The target was a DUF3768 domain-containing protein from the Rhizobium/Agrobacterium group, possibly one domain of it: MEKVVDPKIFRIRYLNDELRTEGSCRNGRVVAAGRLAQEHEKIGAVAAAVAAFDEWSDGDDPYGEHDFGKLDVDGEAVIWKIDYFSLDELHGSDHPEDPNVTVRILTLMFAEDY

The starting binder was a nanobody (VHH): QVQLVESGGGLVQAGGSLRLSCAASGLTDSIVLMGWFRQAPGKEREFVAAIGSDGSTSYADSVKGRFTISRDNSKNTQYLQMNSLKPEDTAVYYCAALLLLEGEEVELQWYWGQGTQVTVSS

Structure prediction before any mutation:
Amino acid sequence: MEKVVDPKIFRIRYLNDELRTEGSCRNGRVVAAGRLAQEHEKIGAVAAAVAAFDEWSDGDDPYGEHDFGKLDVDGEAVIWKIDYFSLDELHGSDHPEDPNVTVRILTLMFAEDY
Amino acid sequence: QVQLVESGGGLVQAGGSLRLSCAASGLTDSIVLMGWFRQAPGKEREFVAAIGSDGSTSYADSVKGRFTISRDNSKNTQYLQMNSLKPEDTAVYYCAALLLLEGEEVELQWYWGQGTQVTVSS
Repeated sequence: MEKVVDPKIFRIRYLNDELRTEGSCRNGRVVAAGRLAQEHEKIGAVAAAVAAFDEWSDGDDPYGEHDFGKLDVDGEAVIWKIDYFSLDELHGSDHPEDPNVTVRILTLMFAEDY
Repeated sequence: QVQLVESGGGLVQAGGSLRLSCAASGLTDSIVLMGWFRQAPGKEREFVAAIGSDGSTSYADSVKGRFTISRDNSKNTQYLQMNSLKPEDTAVYYCAALLLLEGEEVELQWYWGQGTQVTVSS
């Protein structure tokens, strides 16, 4: 029996993909963290690889939100993830499908910093 | 605060070649990546190729071995050499630049050109 998918997941996926591939959406930000934030010369290659990412798996993306992925960039393991916050950024968002009340942050990092 | 101007698009026969150029102006010191995305009618925009500030390159699987991205010594102009073109390469090609906006967190911002049409006829 196929499980019923929450319709909000399609909205969340759309917003997450928009932020990842186009670099912006309402109340969205893209940031580098950890060692990657200090190695500015590598940020471009990492960002390009994350924008091109399409290797979704049930292990890393079990609900299809497209909010997390792992990949190798030039021999280094990279993690990217999207987190959803309330507008004050002090709590998780209760409505990640609604960009008017959610701050969506895509973070790029080397896996060592996860 | 960056403007991107594409050129070099046009009509070409299948198997032919085109070279796209993109010149960046404005706050270009903050650019960490330049590249190309494309959008065919009725399809979503897709990544094509990129070159980082360190000279590293990345390509979509569909163009590997046929397209080559490069840039000039100023790092403000980048080129996409497109060889062995196929009708499936027909699209509007957008120049893109990723800027690093320094602050408490290292924030990244994409900028886009207006696009240039590439049409490959069979």

Numbering runs sequentially along each chain, with no antibody scheme, and all mutations are in the binder. The structures and binding outcomes described here came from computational prediction, and none was measured.

The site combined a strand with neighboring helices. In the binder's CDR3, V106 and L108 formed backbone hydrogen bonds with target strand residues A32 and V30. Binder L33, F47 and L100 lay along a helical face running from target H40 to A52, rich in glycine and alanine. Binder W110 and W112 rested on target E22. This design was the first running best.

## Mutant 1: L33F+L100F+E107P

L33 had touched target G44 and A48, L100 target H40, and E107 target R29. Relative to the running best, the mutations were predicted to strongly disfavor complex formation and were dropped. No reliable pose emerged. The rings may have crowded the helix, or proline may have distorted the CDR3 backbone beside the target strand.

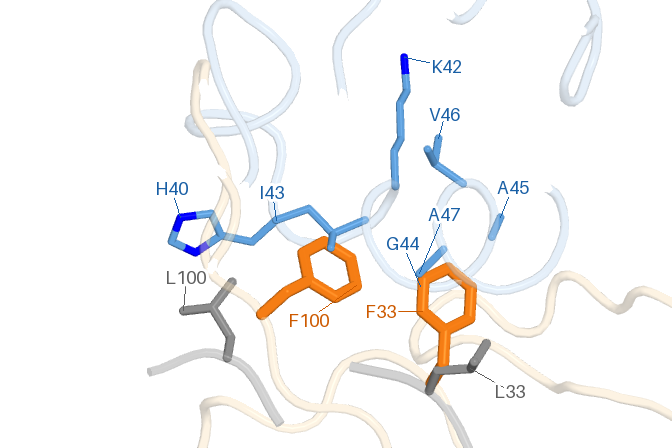
L33F and L100F laid onto the earlier pose near target H40, I43 and G44, with old side chains gray, new ones orange and target residues blue. In every panel, a dashed line is a polar contact in that particular model; only those that persist from model to model count as bonds in the text.

## Mutant 2: L33K+D54G

L33 had rested on target G44 and A48, while D54 in CDR2 grazed target E41. Compared with the running best, this binder showed a large loss of predicted affinity and was discarded. It could not be placed confidently. A charged lysine may suit that nonpolar patch poorly, though D54G could also have contributed.

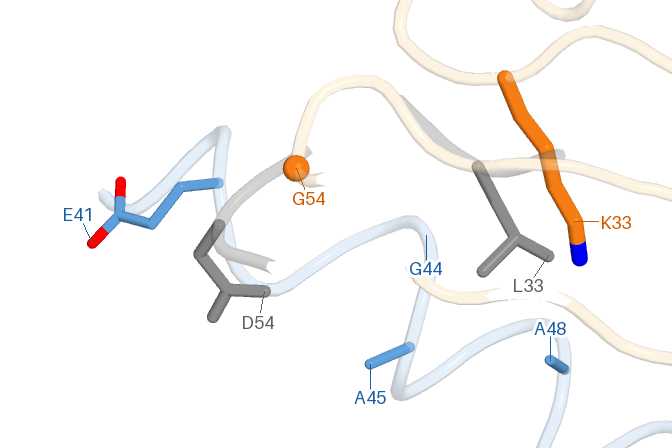
L33K and D54G with target E41, G44, A45 and A48.

## Mutant 3: L33Q+E107M

L33 had covered target G44 and A48, and E107 had leaned on target R29. With these mutations, the modelled complex stayed about as strong as before, so the start was retained. Q33 hydrogen-bonded to the backbone of target G44, and M107 kept the contact with target R29. Binder E105 gained a salt bridge to that arginine, and binder E102 a hydrogen bond to target H40. These polar contacts may have offset the lost packing on target A48.

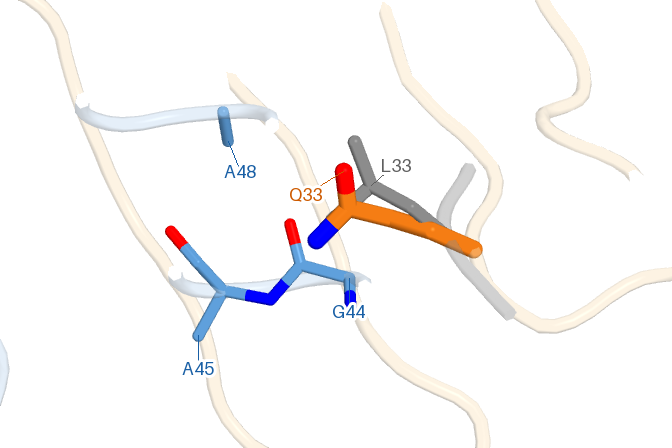
L33Q with target G44, A45 and A48.

## Mutant 4: E105L+L108E

E105 had touched target V31, and binder L108 had nestled against target V30 and I43. Relative to the running best, the pair was computed to strongly disfavor binding and was not kept. The binder's position became uncertain. Putting a carboxylate against two hydrophobic side chains was a likely cost, although it was not tested alone.

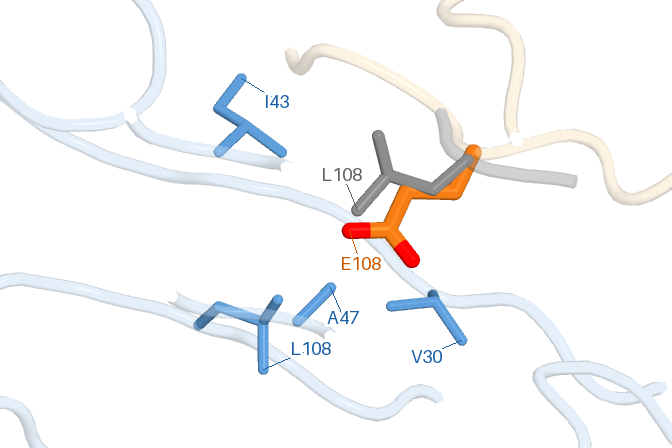
Binder L108E with target V30, I43, A47 and the target's own L108.

## Mutant 5: L33A+L100H

L33 had met target G44 and A48, and L100 target H40. Compared with the running best, the mutant showed a loss of predicted affinity and was set aside. A33 reached only target G44, and H100 merely brushed target H40. New contacts from binder F47 to target A51 and binder S58 to target A48 apparently did not make up for the thinner packing.

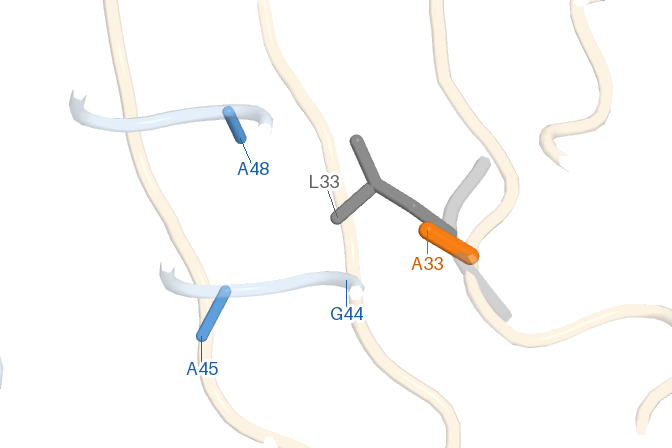
L33A with target G44, A45 and A48.

## Mutant 6: E102D+L108G

E102 in CDR3 had no lasting partner, whereas binder L108 touched target V30 and I43. Owing to these mutations, the modelled complex weakened greatly, and the start was kept. No dependable pose remained. Glycine removes the leucine side chain and loosens the backbone, either of which could have undermined pairing with the target strand.

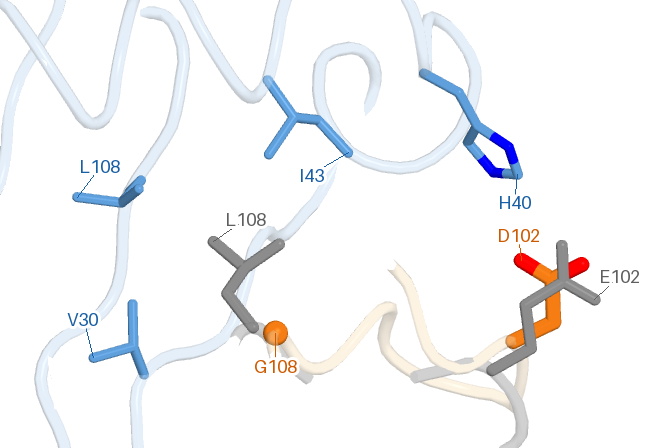
Binder L108G and E102D with target V30, H40, I43 and L108.

## Mutant 7: V32L+L100I+V106G

V32 in CDR1 had skimmed target H40, I43 and G44. L100 had touched target H40, and V106 target A32 and A37. Relative to the running best, the set was predicted to leave complex formation about unchanged and was not adopted. L32 settled against target H40 and I43, and I100 still met target H40. G106 kept its backbone hydrogen bond but lost its packing, and binder E105 left target V31. Gains on the helix may have balanced losses along the strand.

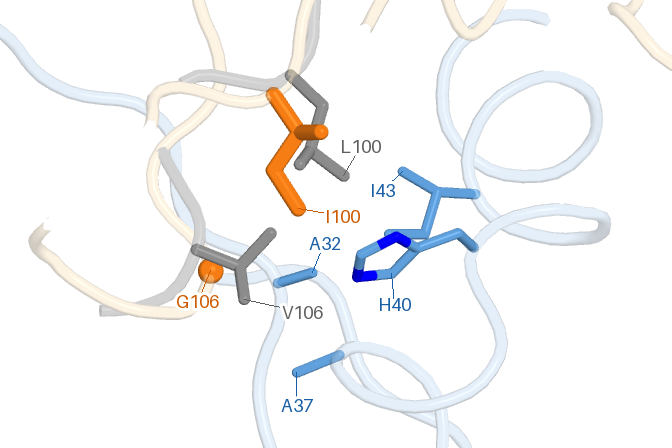
V106G and L100I with target A32, A37, H40 and I43.

## Mutant 8: L33V+S58D

L33 had lain on target G44 and A48, and S58 in CDR2 had just reached that alanine. Compared with the running best, this binder showed lower predicted affinity and was dropped. Its placement was unreliable. Valine may have been too short, or aspartate poorly suited to a neighboring methyl group.

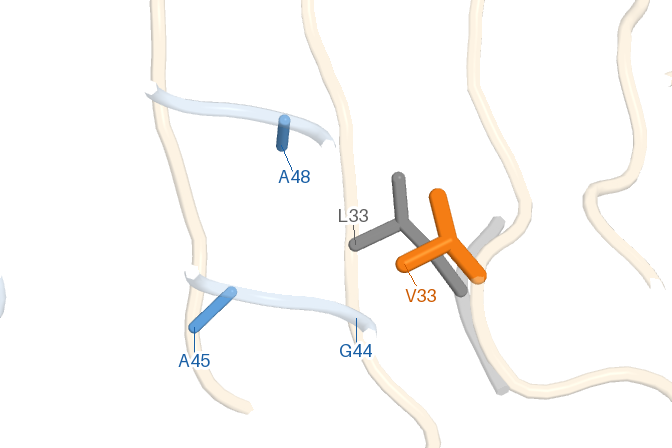
L33V with target G44, A45 and A48.

## Mutant 9: S58P+L100H+V106M

S58 had grazed target A48, L100 had touched target H40, and V106 target A32 and A37. Owing to the three mutations, the modelled complex weakened, and none was kept. P58 and H100 made only glancing contacts. M106 held its backbone hydrogen bond but shifted its packing to target A33. Binder E105 lost target V31, and binder D54 approached target D74. Looser packing and repulsion between those aspartates were possible causes.

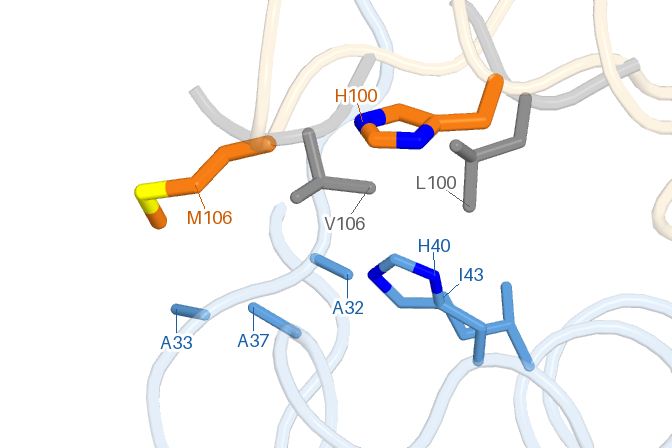
V106M and L100H with target A32, A33, A37, H40 and I43.

## Mutant 10: S58T+L100D+L108I

S58 had brushed target A48, L100 had met target H40, and binder L108 target V30 and I43. Relative to the running best, the combination was predicted to strongly disfavor complex formation and was discarded. No trustworthy pose resulted. Aspartate put charge where a hydrophobic contact had been, and isoleucine branches closer to the backbone than leucine. Either might have spoiled the fit.

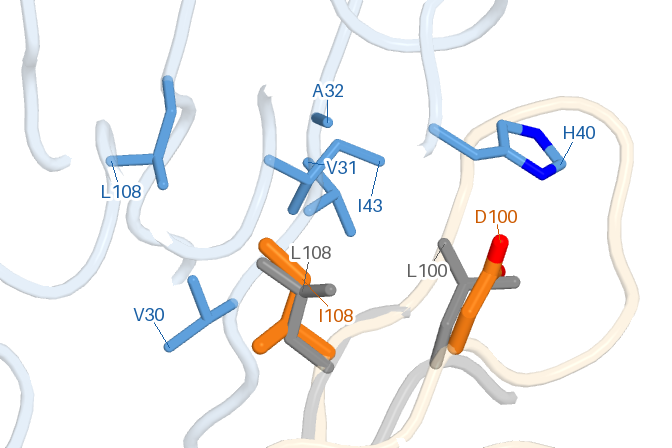
Binder L108I and L100D with target V30, V31, A32, H40 and I43.

## Mutant 11: L33R+E102Q

L33 had sat on target G44 and A48, while E102 lacked a steady contact. Compared with the running best, the mutant showed a large loss of computed affinity and was rejected. Its binding position was unresolved. Arginine may have been hard to accommodate against small residues offering no countercharge.

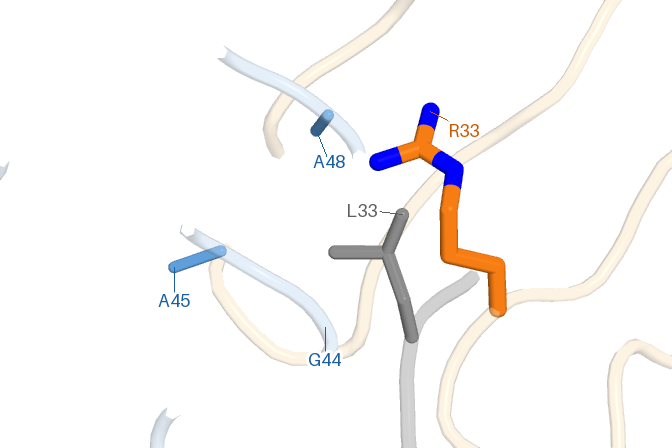
L33R with target G44, A45 and A48.

## Mutant 12: L98V+E107A+L108W

In CDR3, L98 had grazed target A47, E107 had touched target R29, and L108 target V30 and I43. With these mutations, the predicted complex weakened sharply, leaving the start in place. The binder had no reliable placement. Tryptophan is hydrophobic but may have been too bulky here, and the two shortened side chains could also have cost packing.

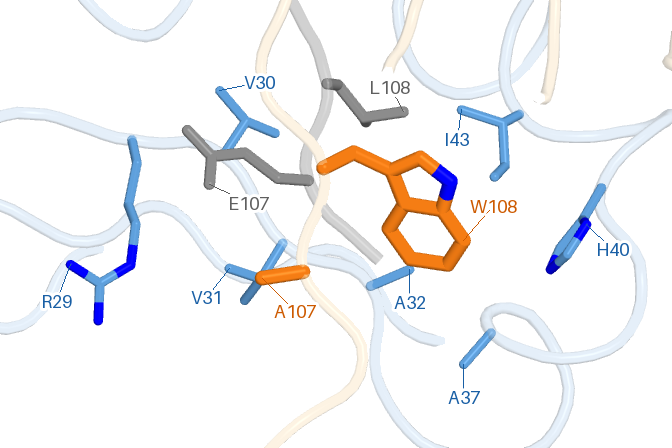
Binder L108W and E107A with target R29, V30, V31, A32 and I43.

## Mutant 13: L33R+L108T

L33 had contacted target G44 and A48, and binder L108 target V30 and I43. Relative to the running best, the pair was predicted to disfavor binding and was dropped. R33 lay against target G44 and A45. T108 kept the backbone hydrogen bond but lost the side-chain packing, and binder V106 no longer packed against target A32. These losses probably outweighed new helix contacts from binder L98, L100 and E102. The contacts did not explain why the decline was milder than in mutant 11, which also carried L33R.

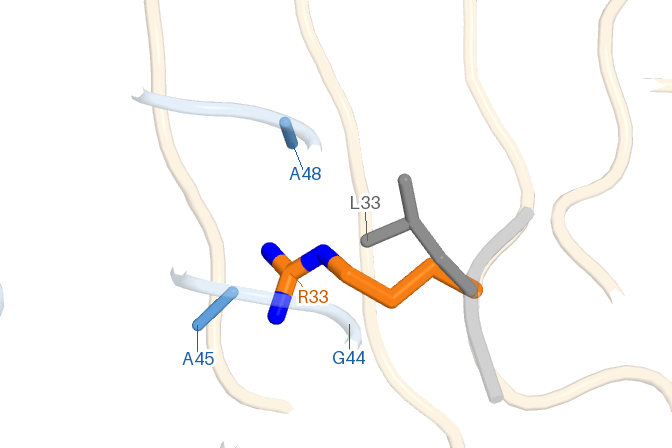
L33R beside target G44, A45 and A48.

## Mutant 14: L33M+G52A+W110Y

L33 had touched target G44 and A48, G52 in CDR2 had no steady partner, and W110 had covered target E22 and G23. Compared with the running best, this binder showed a gain in predicted affinity, and all three mutations were carried forward. M33 stayed on target G44, Y110 kept both of tryptophan's contacts, and binder A52 now reached target G44 and A45. Binder V32, F37 and F47 gained packing on target G44, T21 and A51, respectively. The added methyl group may have filled a gap against the helix, but no mutation could be credited individually.

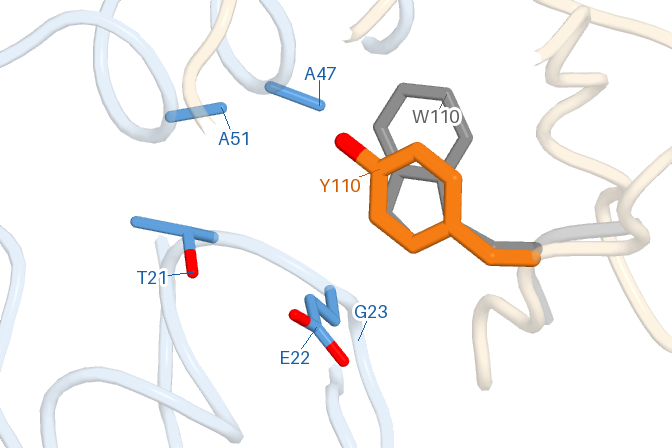
W110Y with target T21, E22, G23, A47 and A51.

## Mutant 15: L98I+E107Y+L108H

In mutant 14, L98 had skimmed target A47, E107 had met target R29, and binder L108 target V30 and I43. Owing to the new mutations, the modelled complex weakened greatly, and mutant 14 remained the running best. No pose could be trusted. A polar, flat histidine was plausibly a poor substitute for leucine, though the other mutations may have shared the cost.

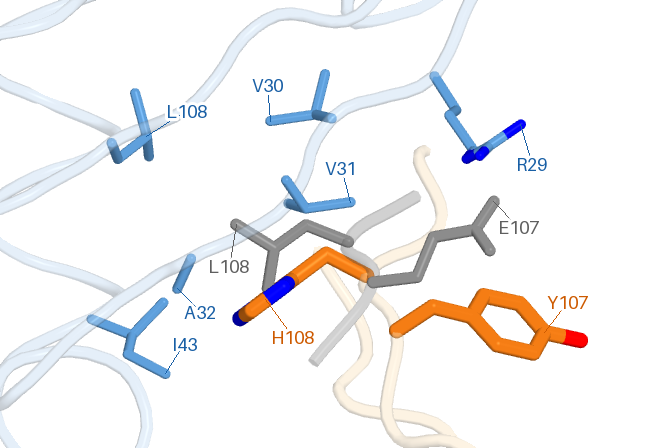
Binder L108H and E107Y laid onto the earlier pose near target R29, V30, V31 and I43.

## Mutant 16: S58L+L100I

S58 had lightly touched target A48 and A49, and L100 had rested on target H40. Relative to the running best, the pair was predicted to favor complex formation, and both were carried forward. L58 packed against both alanines, while I100 reached target I43 as well as H40. Binder W112 gained a hydrogen bond to the backbone of target E22, binder F37 replaced F47 on target A51, and binder E44 came near the like-charged target D17. Fuller hydrophobic coverage of the helix was the likely benefit. L100I had brought no net gain among the mutations of mutant 7, so its own share was uncertain.

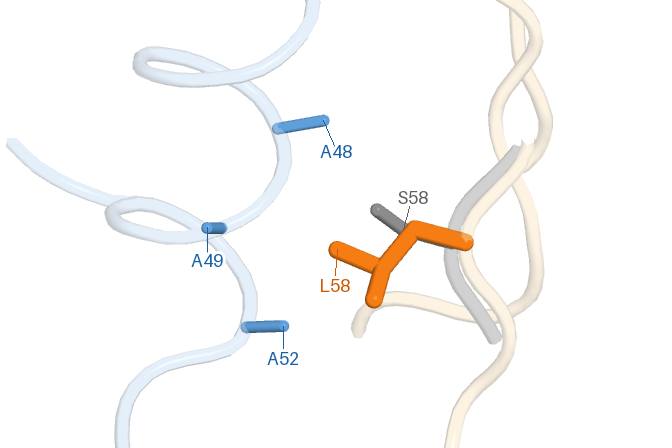
S58L with target A48, A49 and A52.

## Mutant 17: V32Y+E102D

V32 had packed against target G44, while E102 had no persistent contact. Compared with the running best, this binder showed a loss of predicted affinity, so mutant 16 was retained. Y32 and D102 both touched target H40, but binder A52 lost target G44 and A45. The large ring may have propped the binder away from the helix.

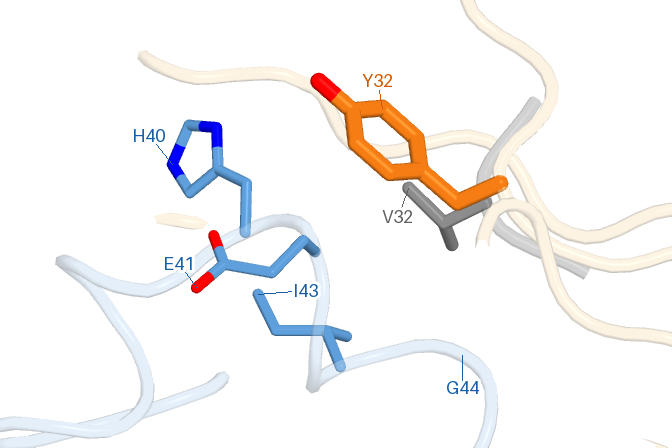
V32Y with target H40, E41, I43 and G44.

## Mutant 18: V32G+L98P+L108S

V32 had touched target G44, L98 had brushed target A47, and binder L108 had lain against target V30 and I43. With these mutations, the computed complex weakened severely, and they were discarded. The binder could not be positioned reliably. Glycine and serine probably gave up hydrophobic packing, and proline may have bent the base of CDR3.

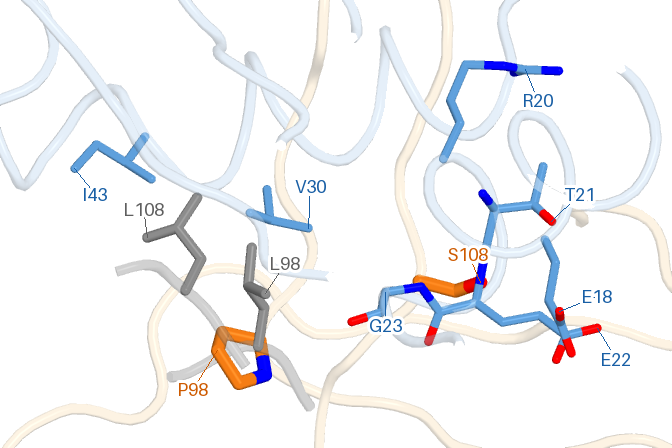
Binder L108S and L98P laid onto the earlier pose near target T21, E22, G23, V30 and I43.

## Mutant 19: M34R+L101E

Neither M34 in CDR1 nor L101 in CDR3 had made steady contact with the target. Owing to these mutations, the modelled complex strengthened relative to mutant 16, and both were kept. The new residues also lacked lasting target contacts. However, binder E102 gained packing and a hydrogen bond with target H40, and binder L108 added target V31. An indirect effect on loop shape was possible, but the contacts did not establish a mechanism.

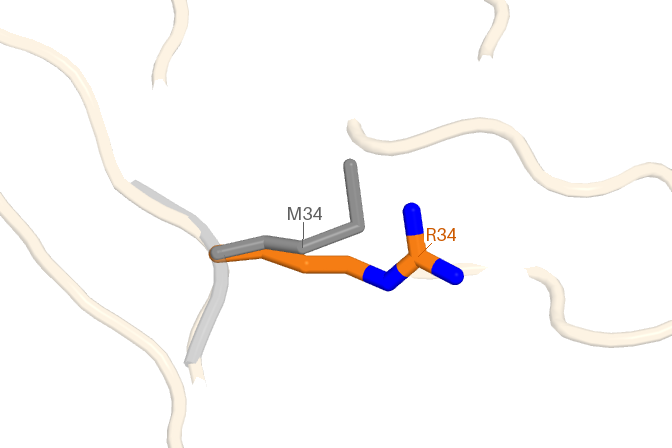
M34R, with no target residue near enough to be drawn.

## The overall best

Mutant 19 was the best design, carrying L33M+M34R+G52A+S58L+L100I+L101E+W110Y. It was predicted to bind far better than the start, and its interface was modelled with confidence.

Its sequence was: QVQLVESGGGLVQAGGSLRLSCAASGLTDSIVMRGWFRQAPGKEREFVAAIASDGSTLYADSVKGRFTISRDNSKNTQYLQMNSLKPEDTAVYYCAALLIEEGEEVELQYYWGQGTQVTVSS

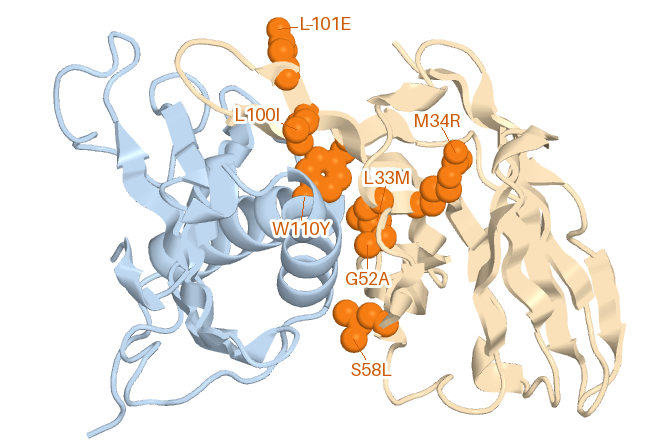
The whole final complex, with the target pale blue, the binder pale orange and side chains that differ from the start as orange spheres.

## What this target wants from a binder

Along the target strand, the predictions favored backbone pairing through binder V106 and L108, with the leucine packed against target V30 and I43. Every mutant that replaced this leucine fared worse, although each carried other mutations too. In the best design, binder E105 also formed a salt bridge with target R29.

On the target helix, the predictions favored fitted nonpolar side chains: valine at binder position 32, leucine or methionine at 33, alanine at 52, leucine at 58, and isoleucine or leucine at 100. Glutamine at 33 was tolerated in one combination. Binder F37 and F47 covered target A51 and A52, aromatics at binder 110 and 112 covered target E22, and binder E102 hydrogen-bonded to target H40. Binder R34 and E101 were favored together without steady target contacts of their own.

Judged from combined mutations, the things to avoid in the binder were positive charge or shorter side chains at 33, aromatic rings at 32 or 33, histidine or aspartate at 100, and replacement of L108.